# A helical minibinder against a biotin carboxyl carrier protein

A lysine set between two methionines marked one end of the binding site on the biotin carboxyl carrier protein subunit of acetyl-CoA carboxylase from *Ferroacidibacillus organovorans*. In this protein family, that lysine carries biotin. All structures here were computed, and every effect on binding is a prediction drawn from them, not a measurement.

Target sequence: MQAFTAEMAGTLYQVLVTVGQTVSAGEDLYILESMKMEVPFSSPVAGRVATIHKNPGDFVNEGDPILTLEPLR

Starting binder, 90 residues: SELEEILEIFEEFKRAVEEIREEIEEDPYAEDIKEKIDELMELLKELKDKADSPEGKELFKEAKQLLKELFTYRQLKKIEAEEEEEEENQ

Here is the predicted structure of the unmutated complex.
């Protein structure tokens, strides 16, 4: 399991993936709105979305869990 | 004000960059990332001087792209470290 936590405080603007979705390395996973800017966050590895912990509109602090990927076999 | 917002963004980017710098300090394969950190710090310095100009807006976009690349690198290193720990514990 590969946990993705918020890299900075902000509001979760959009989640670009759904549970069960396969993603490629470099694919954007979610967008935070921090200080009036939208910052996308990408996966460095391929994987499948296992869990999504936050919904659009939720506030997050740095370190809060957002989603989890599982490795592809 | 617009300037106050830009200064707050500048400080948040600077904090994030300093955290990444500390994480890679001893990584011999992080030379490209260290160069990106230096580029970002220089861009943030220019942003402070040019915040209310078209040049400032373009510099801000460049800074955001570099920050995204640094965060992506940081996440990769967290994954690699977790995988190494799991292998050692098995």
């Amino acid at each position: 399991m590969q946990a993705f936590t918020a890299e900075m405080a902000g509001t979760l603007y959009q989640v670009l993936v759904t549970v069960g979705q396969t993603v490629s390395a470099g694919e954007d996973l979610y967008i935070l709105e921090s200080m009036k800017m939208e910052v996308p966050f990408s996966s460095p590895v391929a994987g499948r979305v296992a869990t999504i912990h936050k919904n659009p509109g939720d506030f997050v602090n740095e370190g809060d869990p957002i989603l989890t990927l599982e490795p592809l076999r | 004000s617009e300037l106050e917002e830009i200064l707050e963004i500048f400080e948040e980017f600077k904090r994030a960059v300093e955290e990444i710098r500390e994480e890679i300090e001893e990584d011999p394969y992080a030379e490209d990332i260290k160069e990106k950190i230096d580029e970002l710090m220089e861009l943030l310095k220019e942003l402070k001087d040019k915040a209310d100009s078209p040049e400032g807006k373009e510099l801000f976009k460049e800074a955001k792209q570099l920050l995204k690349e640094l965060f992506t690198y940081r996440q990769l290193k967290k994954i690699e470290a977790e995988e190494e720990e799991e292998e050692e514990n098995q």

The starting binder used two of its three helices. On helix 1, Glu5 formed a salt bridge with the target's Lys36, while Ile9, Glu12 and Phe13 covered the flanking Met35 and Met37. Helix 3 ran along the target from Met37 past Pro40 and Pro44 to Gln2. Each variant was built from and compared with the incumbent, the best design up to that point, and its changes were carried forward only if it became the new incumbent.

## Helix 3 and the target's N-terminal strand

Variant 1 put aspartate in place of Glu12, glycine in place of Lys64, tryptophan in place of Phe71 and alanine in place of Ile79. Computed binding went down sharply, and the model could not place the binder reliably. The original residues had all touched the target: Glu12 at Met35, Lys64 at the Glu38 backbone, Phe71 at Glu7, Met8 and Phe41, and Ile79 at Gln2. Shortening three side chains while enlarging a fourth may have spoiled the fit in several places.

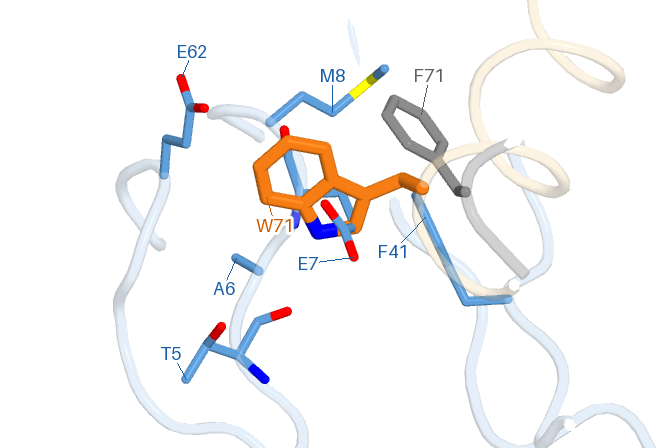
Tryptophan in place of Phe71, laid onto the earlier pose near target Glu7, Met8 and Phe41, with the old side chain gray, the new one orange and target residues blue. These views use one predicted model apiece and draw its polar contacts as dashes; the discussion ignores those that don't recur across predictions.

With valine in place of Glu42 and phenylalanine in place of Ile79, predicted affinity rose, and variant 2 became the incumbent. Isoleucine had reached only the target's Gln2, whereas the ring also met Ala3, Phe4, Pro44 and Val45. The binder's Gln75 moved its backbone hydrogen bond from target Ala3 to Thr5. Position 42 made no steady contact either way, so fuller coverage of this mostly nonpolar patch was the likelier cause, though it was not isolated.

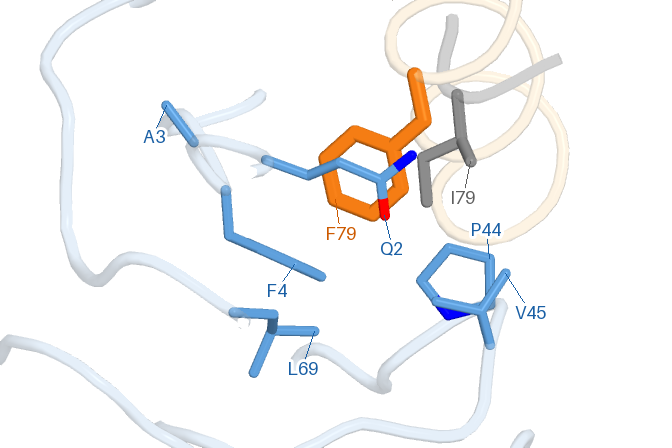
Phenylalanine in place of Ile79, beside target Gln2, Ala3, Phe4, Pro44 and Val45.

Glycine in place of Leu76, in variant 3, left computed binding about level. Leucine had rested against the target's Pro44, which glycine only grazed. Other binder residues also covered that proline, perhaps making this contact dispensable.

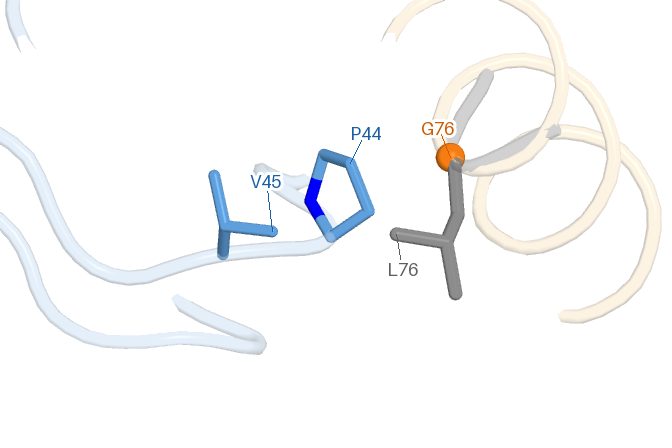
Glycine in place of Leu76, beside target Pro44 and Val45.

Variant 4 carried valine in place of Ile6, isoleucine in place of Leu66, leucine in place of Phe71 and methionine in place of Gln75. The modelled interaction was about as strong as before. Positions 6 and 66 stayed off the interface, and Leu71 kept the target's Glu7, Met8 and Phe41, suggesting that an aromatic ring was not essential there. Met75 gave up the hydrogen bond to target Thr5 but touched Glu7. The binder's Ile9 gained a contact with target Lys36, while Arg74 and Lys78 each lost a salt bridge.

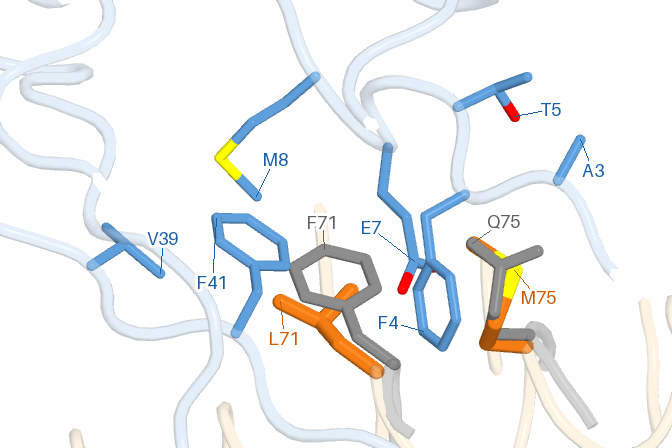
Methionine in place of Gln75 and leucine in place of Phe71, near target Phe4, Glu7, Met8 and Phe41.

## Charged contacts and the far end of helix 3

Glutamate in place of Lys68 and lysine in place of Gln75 made variant 5 far less likely to bind, by the model, which found no dependable arrangement for the pair. Lys68 had formed a salt bridge with the target's Asp28, so the reversal probably introduced repulsion. Lysine at 75 also brought a charge to a position lying against the nonpolar target residues Phe4 and Pro44. Either change could have been responsible.

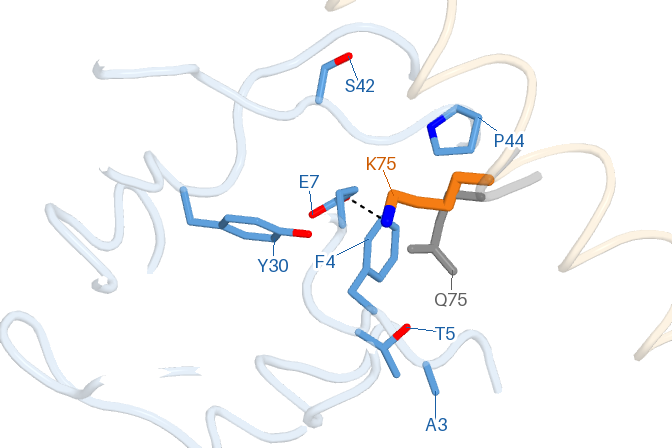
Lysine in place of Gln75, near target Phe4, Thr5 and Pro44.

Variant 6 had lysine in place of Arg74 and tyrosine in place of Glu86, and its predicted affinity fell. Arginine's broad charged group had bridged the target's Glu7 and Glu62, but lysine reached only Glu7. Tyr86 made no steady contact where glutamate had brushed target Met1. The binder also lost the bonds from Gln75 to target Thr5 and from Lys78 to target Glu7, so the decline may have reflected a general thinning of the polar network.

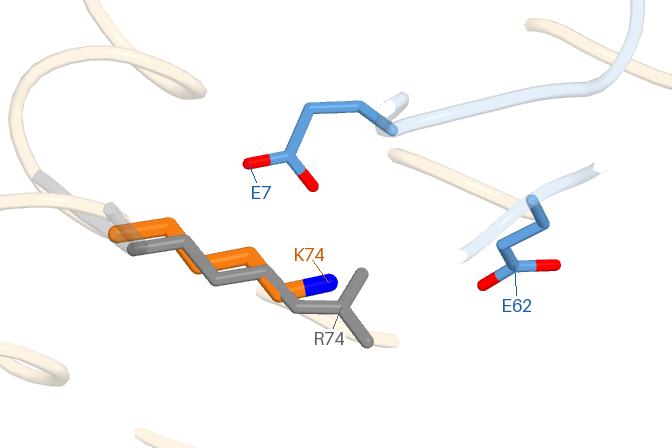
Lysine in place of Arg74, with target Glu7 and Glu62.

When variant 7 introduced methionine in place of Glu8 and serine in place of Phe79, computed binding went down steeply, leaving no trustworthy model of the complex. Glu8 had lain against the target's Met35. Small, polar serine could hardly cover the patch that Phe79 had occupied, making it the more plausible cause, although the two changes were not separated.

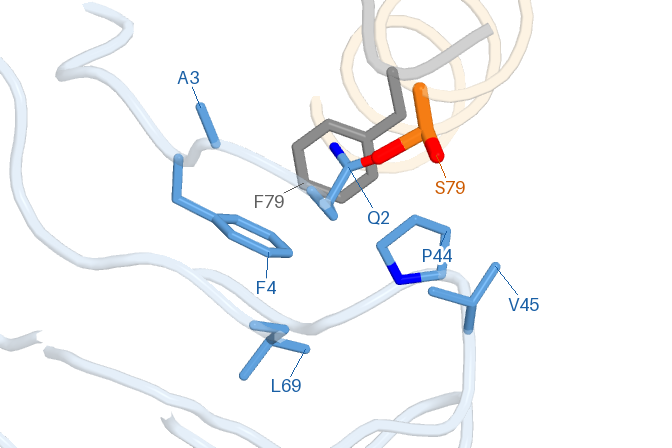
Serine in place of Phe79, near target Gln2, Phe4, Pro44 and Val45.

Variant 8 combined aspartate in place of Glu5, leucine in place of Gln75, aspartate in place of Phe79 and tryptophan in place of Glu82. The modelled interaction got much weaker, and the binder's placement became uncertain. Glu5 had paired with the target's Lys36, Gln75 had bonded to the Thr5 backbone, and Glu82 had only skimmed Gln2 and Ala3. A short, charged side chain at 79 seemed especially ill suited to the nonpolar patch, but it was one change among four.

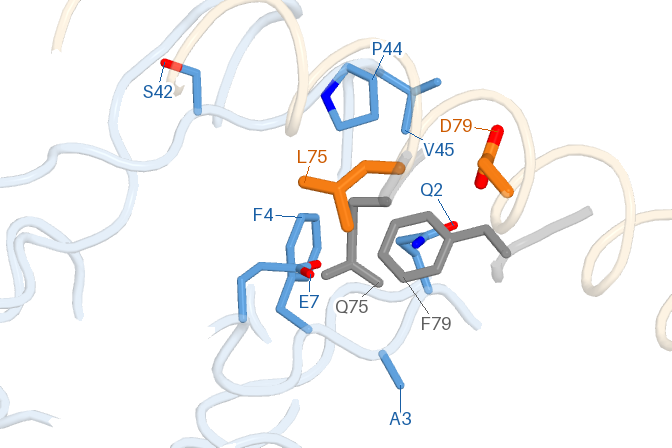
Aspartate in place of Phe79 and leucine in place of Gln75, near target Phe4, Pro44 and Val45.

Variant 9 used isoleucine in place of Lys68, glutamine in place of Arg74, glutamine in place of Leu76 and tyrosine in place of Phe79. Predicted affinity held roughly steady. Ile68 and Gln76 still met the target's Pro40 and Pro44, respectively, but the salt bridges from 68 and 74 vanished, and Tyr79 touched only Gln2 and Val45. The binder also shifted: helix 1 lost contacts with target Lys36 and Met37, while Lys34 and Met41 on helix 2 reached target Glu62 and Met8. Those new contacts may have offset the losses.

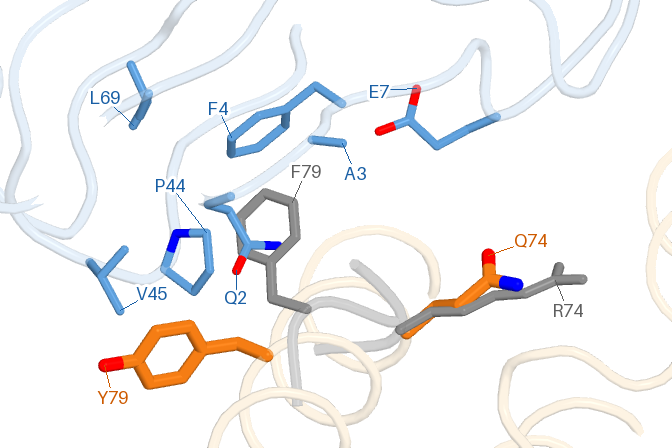
Tyrosine in place of Phe79 and glutamine in place of Arg74, near target Gln2, Glu7 and Val45.

Valine in place of Phe79, the only change in variant 10, made the binder less likely to bind, by the model. Of the ring's target partners, valine kept only Gln2. The binder's Arg74 lost its bridge to target Glu62, and Gln75 returned its hydrogen bond to target Ala3. In this pose, valine appeared too short to span the patch despite being nonpolar.

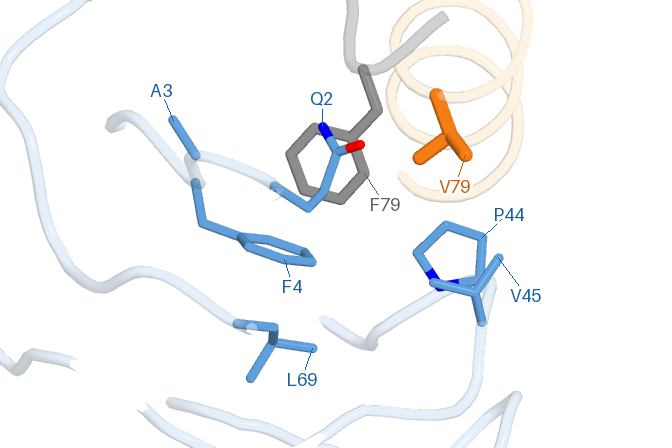
Valine in place of Phe79, beside target Gln2, Ala3, Phe4, Pro44 and Val45.

In variant 11, tyrosine in place of Glu82 had little effect on computed binding. The ring settled against the target's Gln2, which glutamate had only brushed, but this contact at the rim apparently added little.

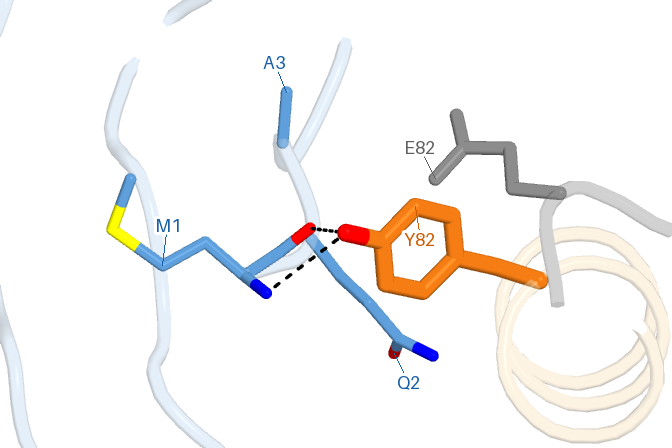
Tyrosine in place of Glu82, near target Met1, Gln2 and Ala3.

## Helix 2 and the flanks of the site

With proline in place of Lys34, the modelled interaction got much stronger, and variant 12 became the incumbent. Lysine had made no steady contact, whereas proline lay against the target's Glu62. The binder also shifted. On helix 1, Glu5 lost its salt bridge to target Lys36, and Ile9 and Phe13 left target Met37. On helix 2, Met41, Leu44 and Lys45 engaged target Met8, Met37 and Met35, respectively.

Proline restricts the backbone and may have favored a shape that presented helix 2 to these flexible, nonpolar methionines. Variant 9 had also shifted toward helix 2 without a gain, though it had given up salt bridges on helix 3.

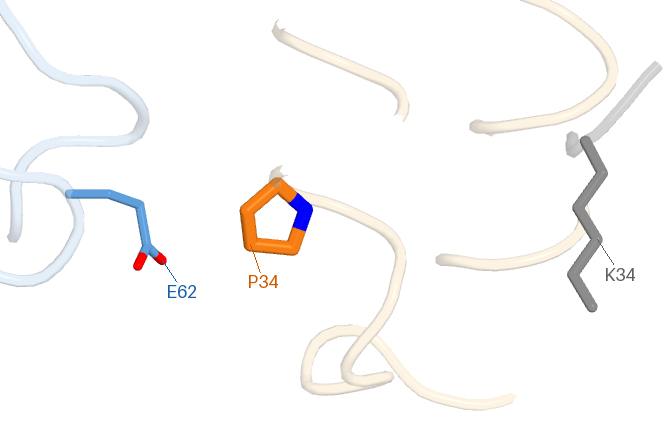
Proline in place of Lys34, with target Glu62 and the old binder laid onto the new pose.

Glutamine in place of Glu83 left variant 13 about as likely to bind, by the model. Neither residue made steady contact with the target.

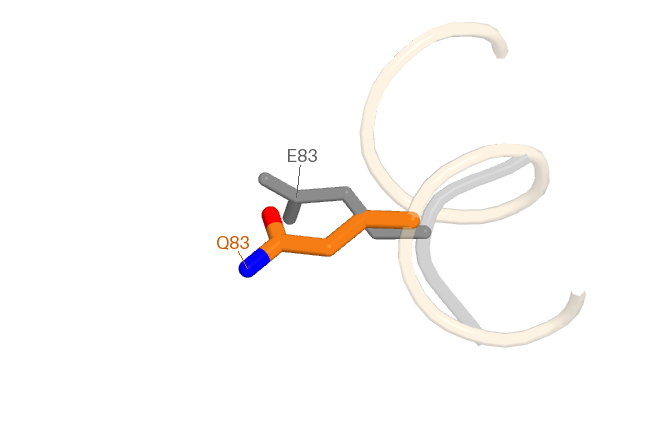
Glutamine in place of Glu83, with no target residue close enough to be drawn.

Variant 14 put methionine in place of Lys64 and arginine in place of Gln65, and predicted affinity was essentially unchanged. Position 64 traded a hydrogen bond to the target's Glu38 backbone for nonpolar contact with Val39 and Pro40, while position 65 stayed off the interface. The binder's Lys68, Lys78 and Phe79 each lost a contact, which may have cancelled any benefit.

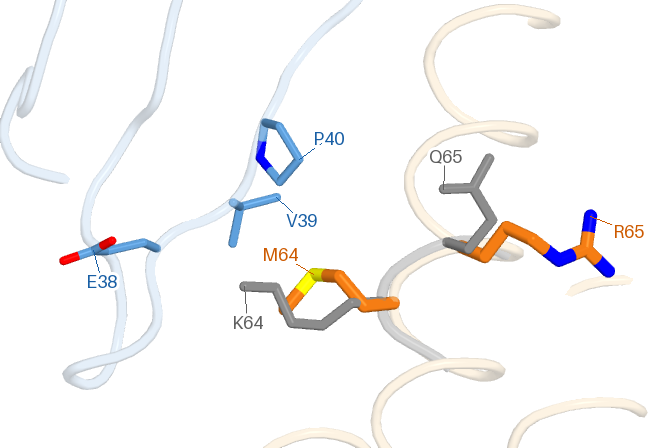
Methionine in place of Lys64 and arginine in place of Gln65, near target Glu38, Val39 and Pro40.

For variant 15, with methionine in place of both Val42 and Lys48, computed binding stayed about the same. Met42 made fuller contact with the target's Met35, and Met48 lay against Met37 as lysine had. The binder's Lys45 lost target Met37 and Lys68 lost target Ser42, so contacts seemed mainly to be redistributed.

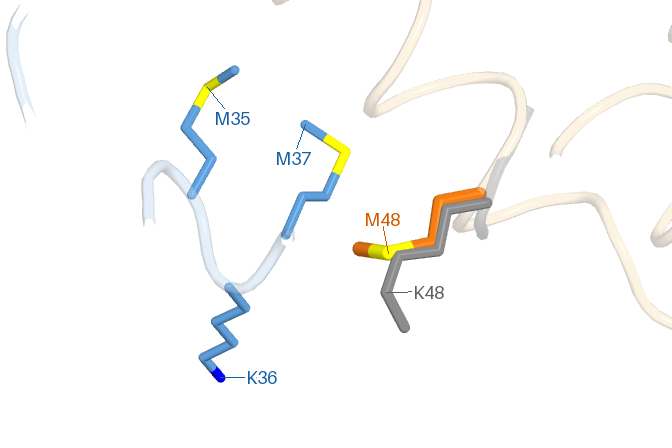
Methionine in place of Lys48, beside target Met35, Lys36 and Met37.

## The methionine loop and its neighbors

Variant 16 introduced phenylalanine in place of both Asp38 and Lys48, methionine in place of Lys64 and isoleucine in place of Phe79. Computed binding went up, and this variant became the incumbent. Phe38 reached the target's Met35, where aspartate had made no steady contact, and Phe48 took over the contact with Met37. The binder's Met41 also gained target Met35, and Lys45 formed a hydrogen bond to its backbone. Met64 covered target Val39 and Pro40, while Ile79 retained only Gln2 and Val45.

Aromatic rings sit well against methionine, so a closer fit around the loop may have outweighed the reduced contact along helix 3. No single change could be credited.

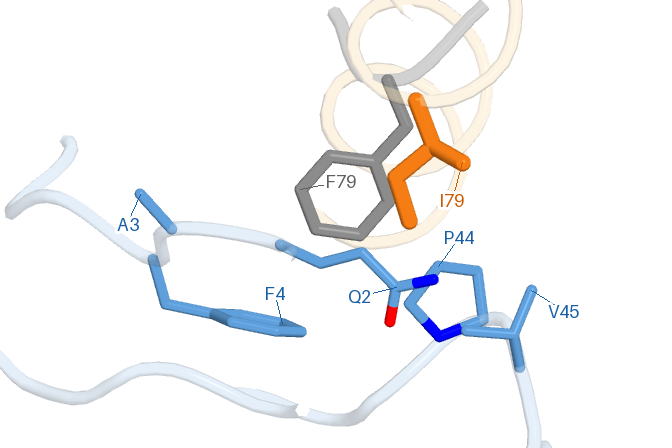
Isoleucine in place of Phe79, near target Gln2, Phe4 and Val45.

Aspartate in place of Phe38, glutamine in place of Glu46, alanine in place of Gly56 and glycine in place of Glu69 left the predicted affinity of variant 17 roughly level. Asp38 only grazed the target's Met8, and binder positions 38 and 41 both lost target Met35. The other three positions were off the interface. This suggested that Phe38 was not essential to the preceding gain.

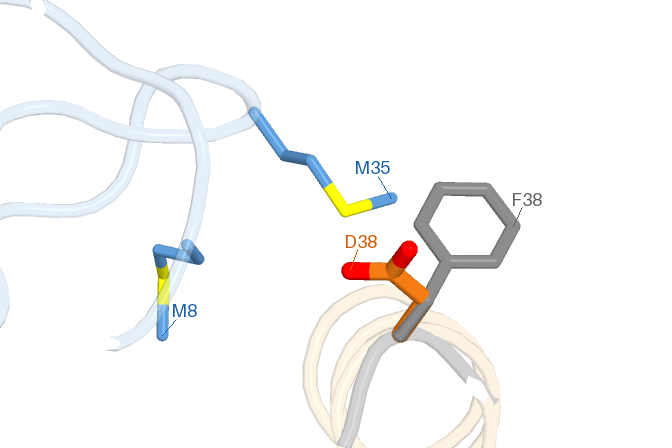
Aspartate in place of Phe38, near target Met8 and Met35.

Variant 18 carried arginine in place of Val42, valine in place of Leu44, isoleucine in place of Phe48 and histidine in place of Lys78. The modelled interaction got weaker. Arg42 met the target's Met35 and Val44 still touched Met37, but Ile48 scarcely reached Met37, and His78 lost a marginal contact with Thr5. The binder's Lys45 let go of target Met35, including the hydrogen bond, and Met64 lost target Pro40. Shorter, branched side chains at 44 and 48 may have loosened the fit around the loop.

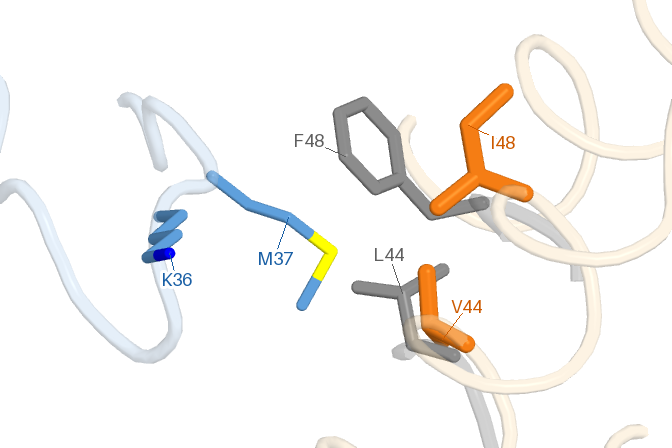
Valine in place of Leu44 and isoleucine in place of Phe48, beside target Lys36 and Met37.

With tyrosine in place of Lys45 and alanine in place of Gln75, variant 19 was about as likely to bind as the incumbent, by the model. Tyr45 still met the target's Met35 and Met37, and Ala75 still met Phe4 and Pro44. Both positions lost their hydrogen bonds to the target backbone, and binder residues 38 and 41 lost target Met35. Neither bond appeared indispensable.

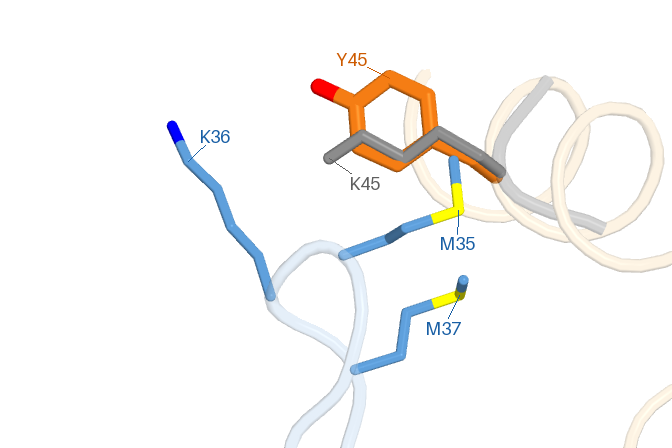
Tyrosine in place of Lys45, beside target Met35, Lys36 and Met37.

## The resulting interface

Variant 16 was the best design overall, with a confidently modelled interface and predicted affinity far above that of the start. It differed from the starting binder by Pro34, Phe38, Val42, Phe48 and Met64, position 79 having returned to isoleucine.

Final binder: SELEEILEIFEEFKRAVEEIREEIEEDPYAEDIPEKIFELMVLLKELFDKADSPEGKELFKEAMQLLKELFTYRQLKKIEAEEEEEEENQ

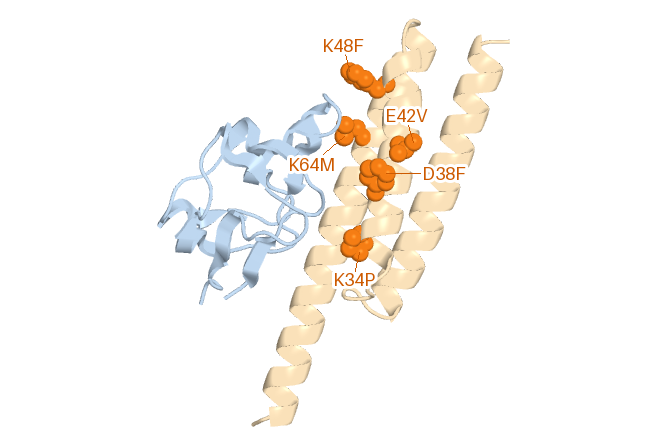
The whole final complex, with the target pale blue, the binder pale orange and the side chains that differ from the start as orange spheres.

The predictions favored covering the target's Met8, Met35 and Met37 with helix 2. Proline at binder position 34 was the one change shown on its own to give a large predicted gain. In that pose, Met41, Leu44, Lys45 and Phe48 supplied long or bulky side chains to the methionines, joined by Phe60 from helix 3. Tyrosine was tolerated at 45, and the ring at 38 appeared optional.

Along helix 3, the predictions favored methionine or lysine at 64, phenylalanine or leucine at 71, and a sizeable, largely nonpolar residue at 79. Phenylalanine did best at 79 in the original pose, while isoleucine sufficed in the later one. Lys68 and Arg74 complemented the target's Asp28 and Glu7, although one variant with a shifted pose did without both. Position 75 accepted glutamine, methionine or alanine, and changes at 76, 82 and 83 could be made with little predicted effect.

The predictions argued most consistently against small residues at 79, whether polar, charged or nonpolar. With less certainty, because these changes came in groups, they also disfavored a negative charge facing the target's Asp28, lysine at 75, and shorter side chains against the target's Met37.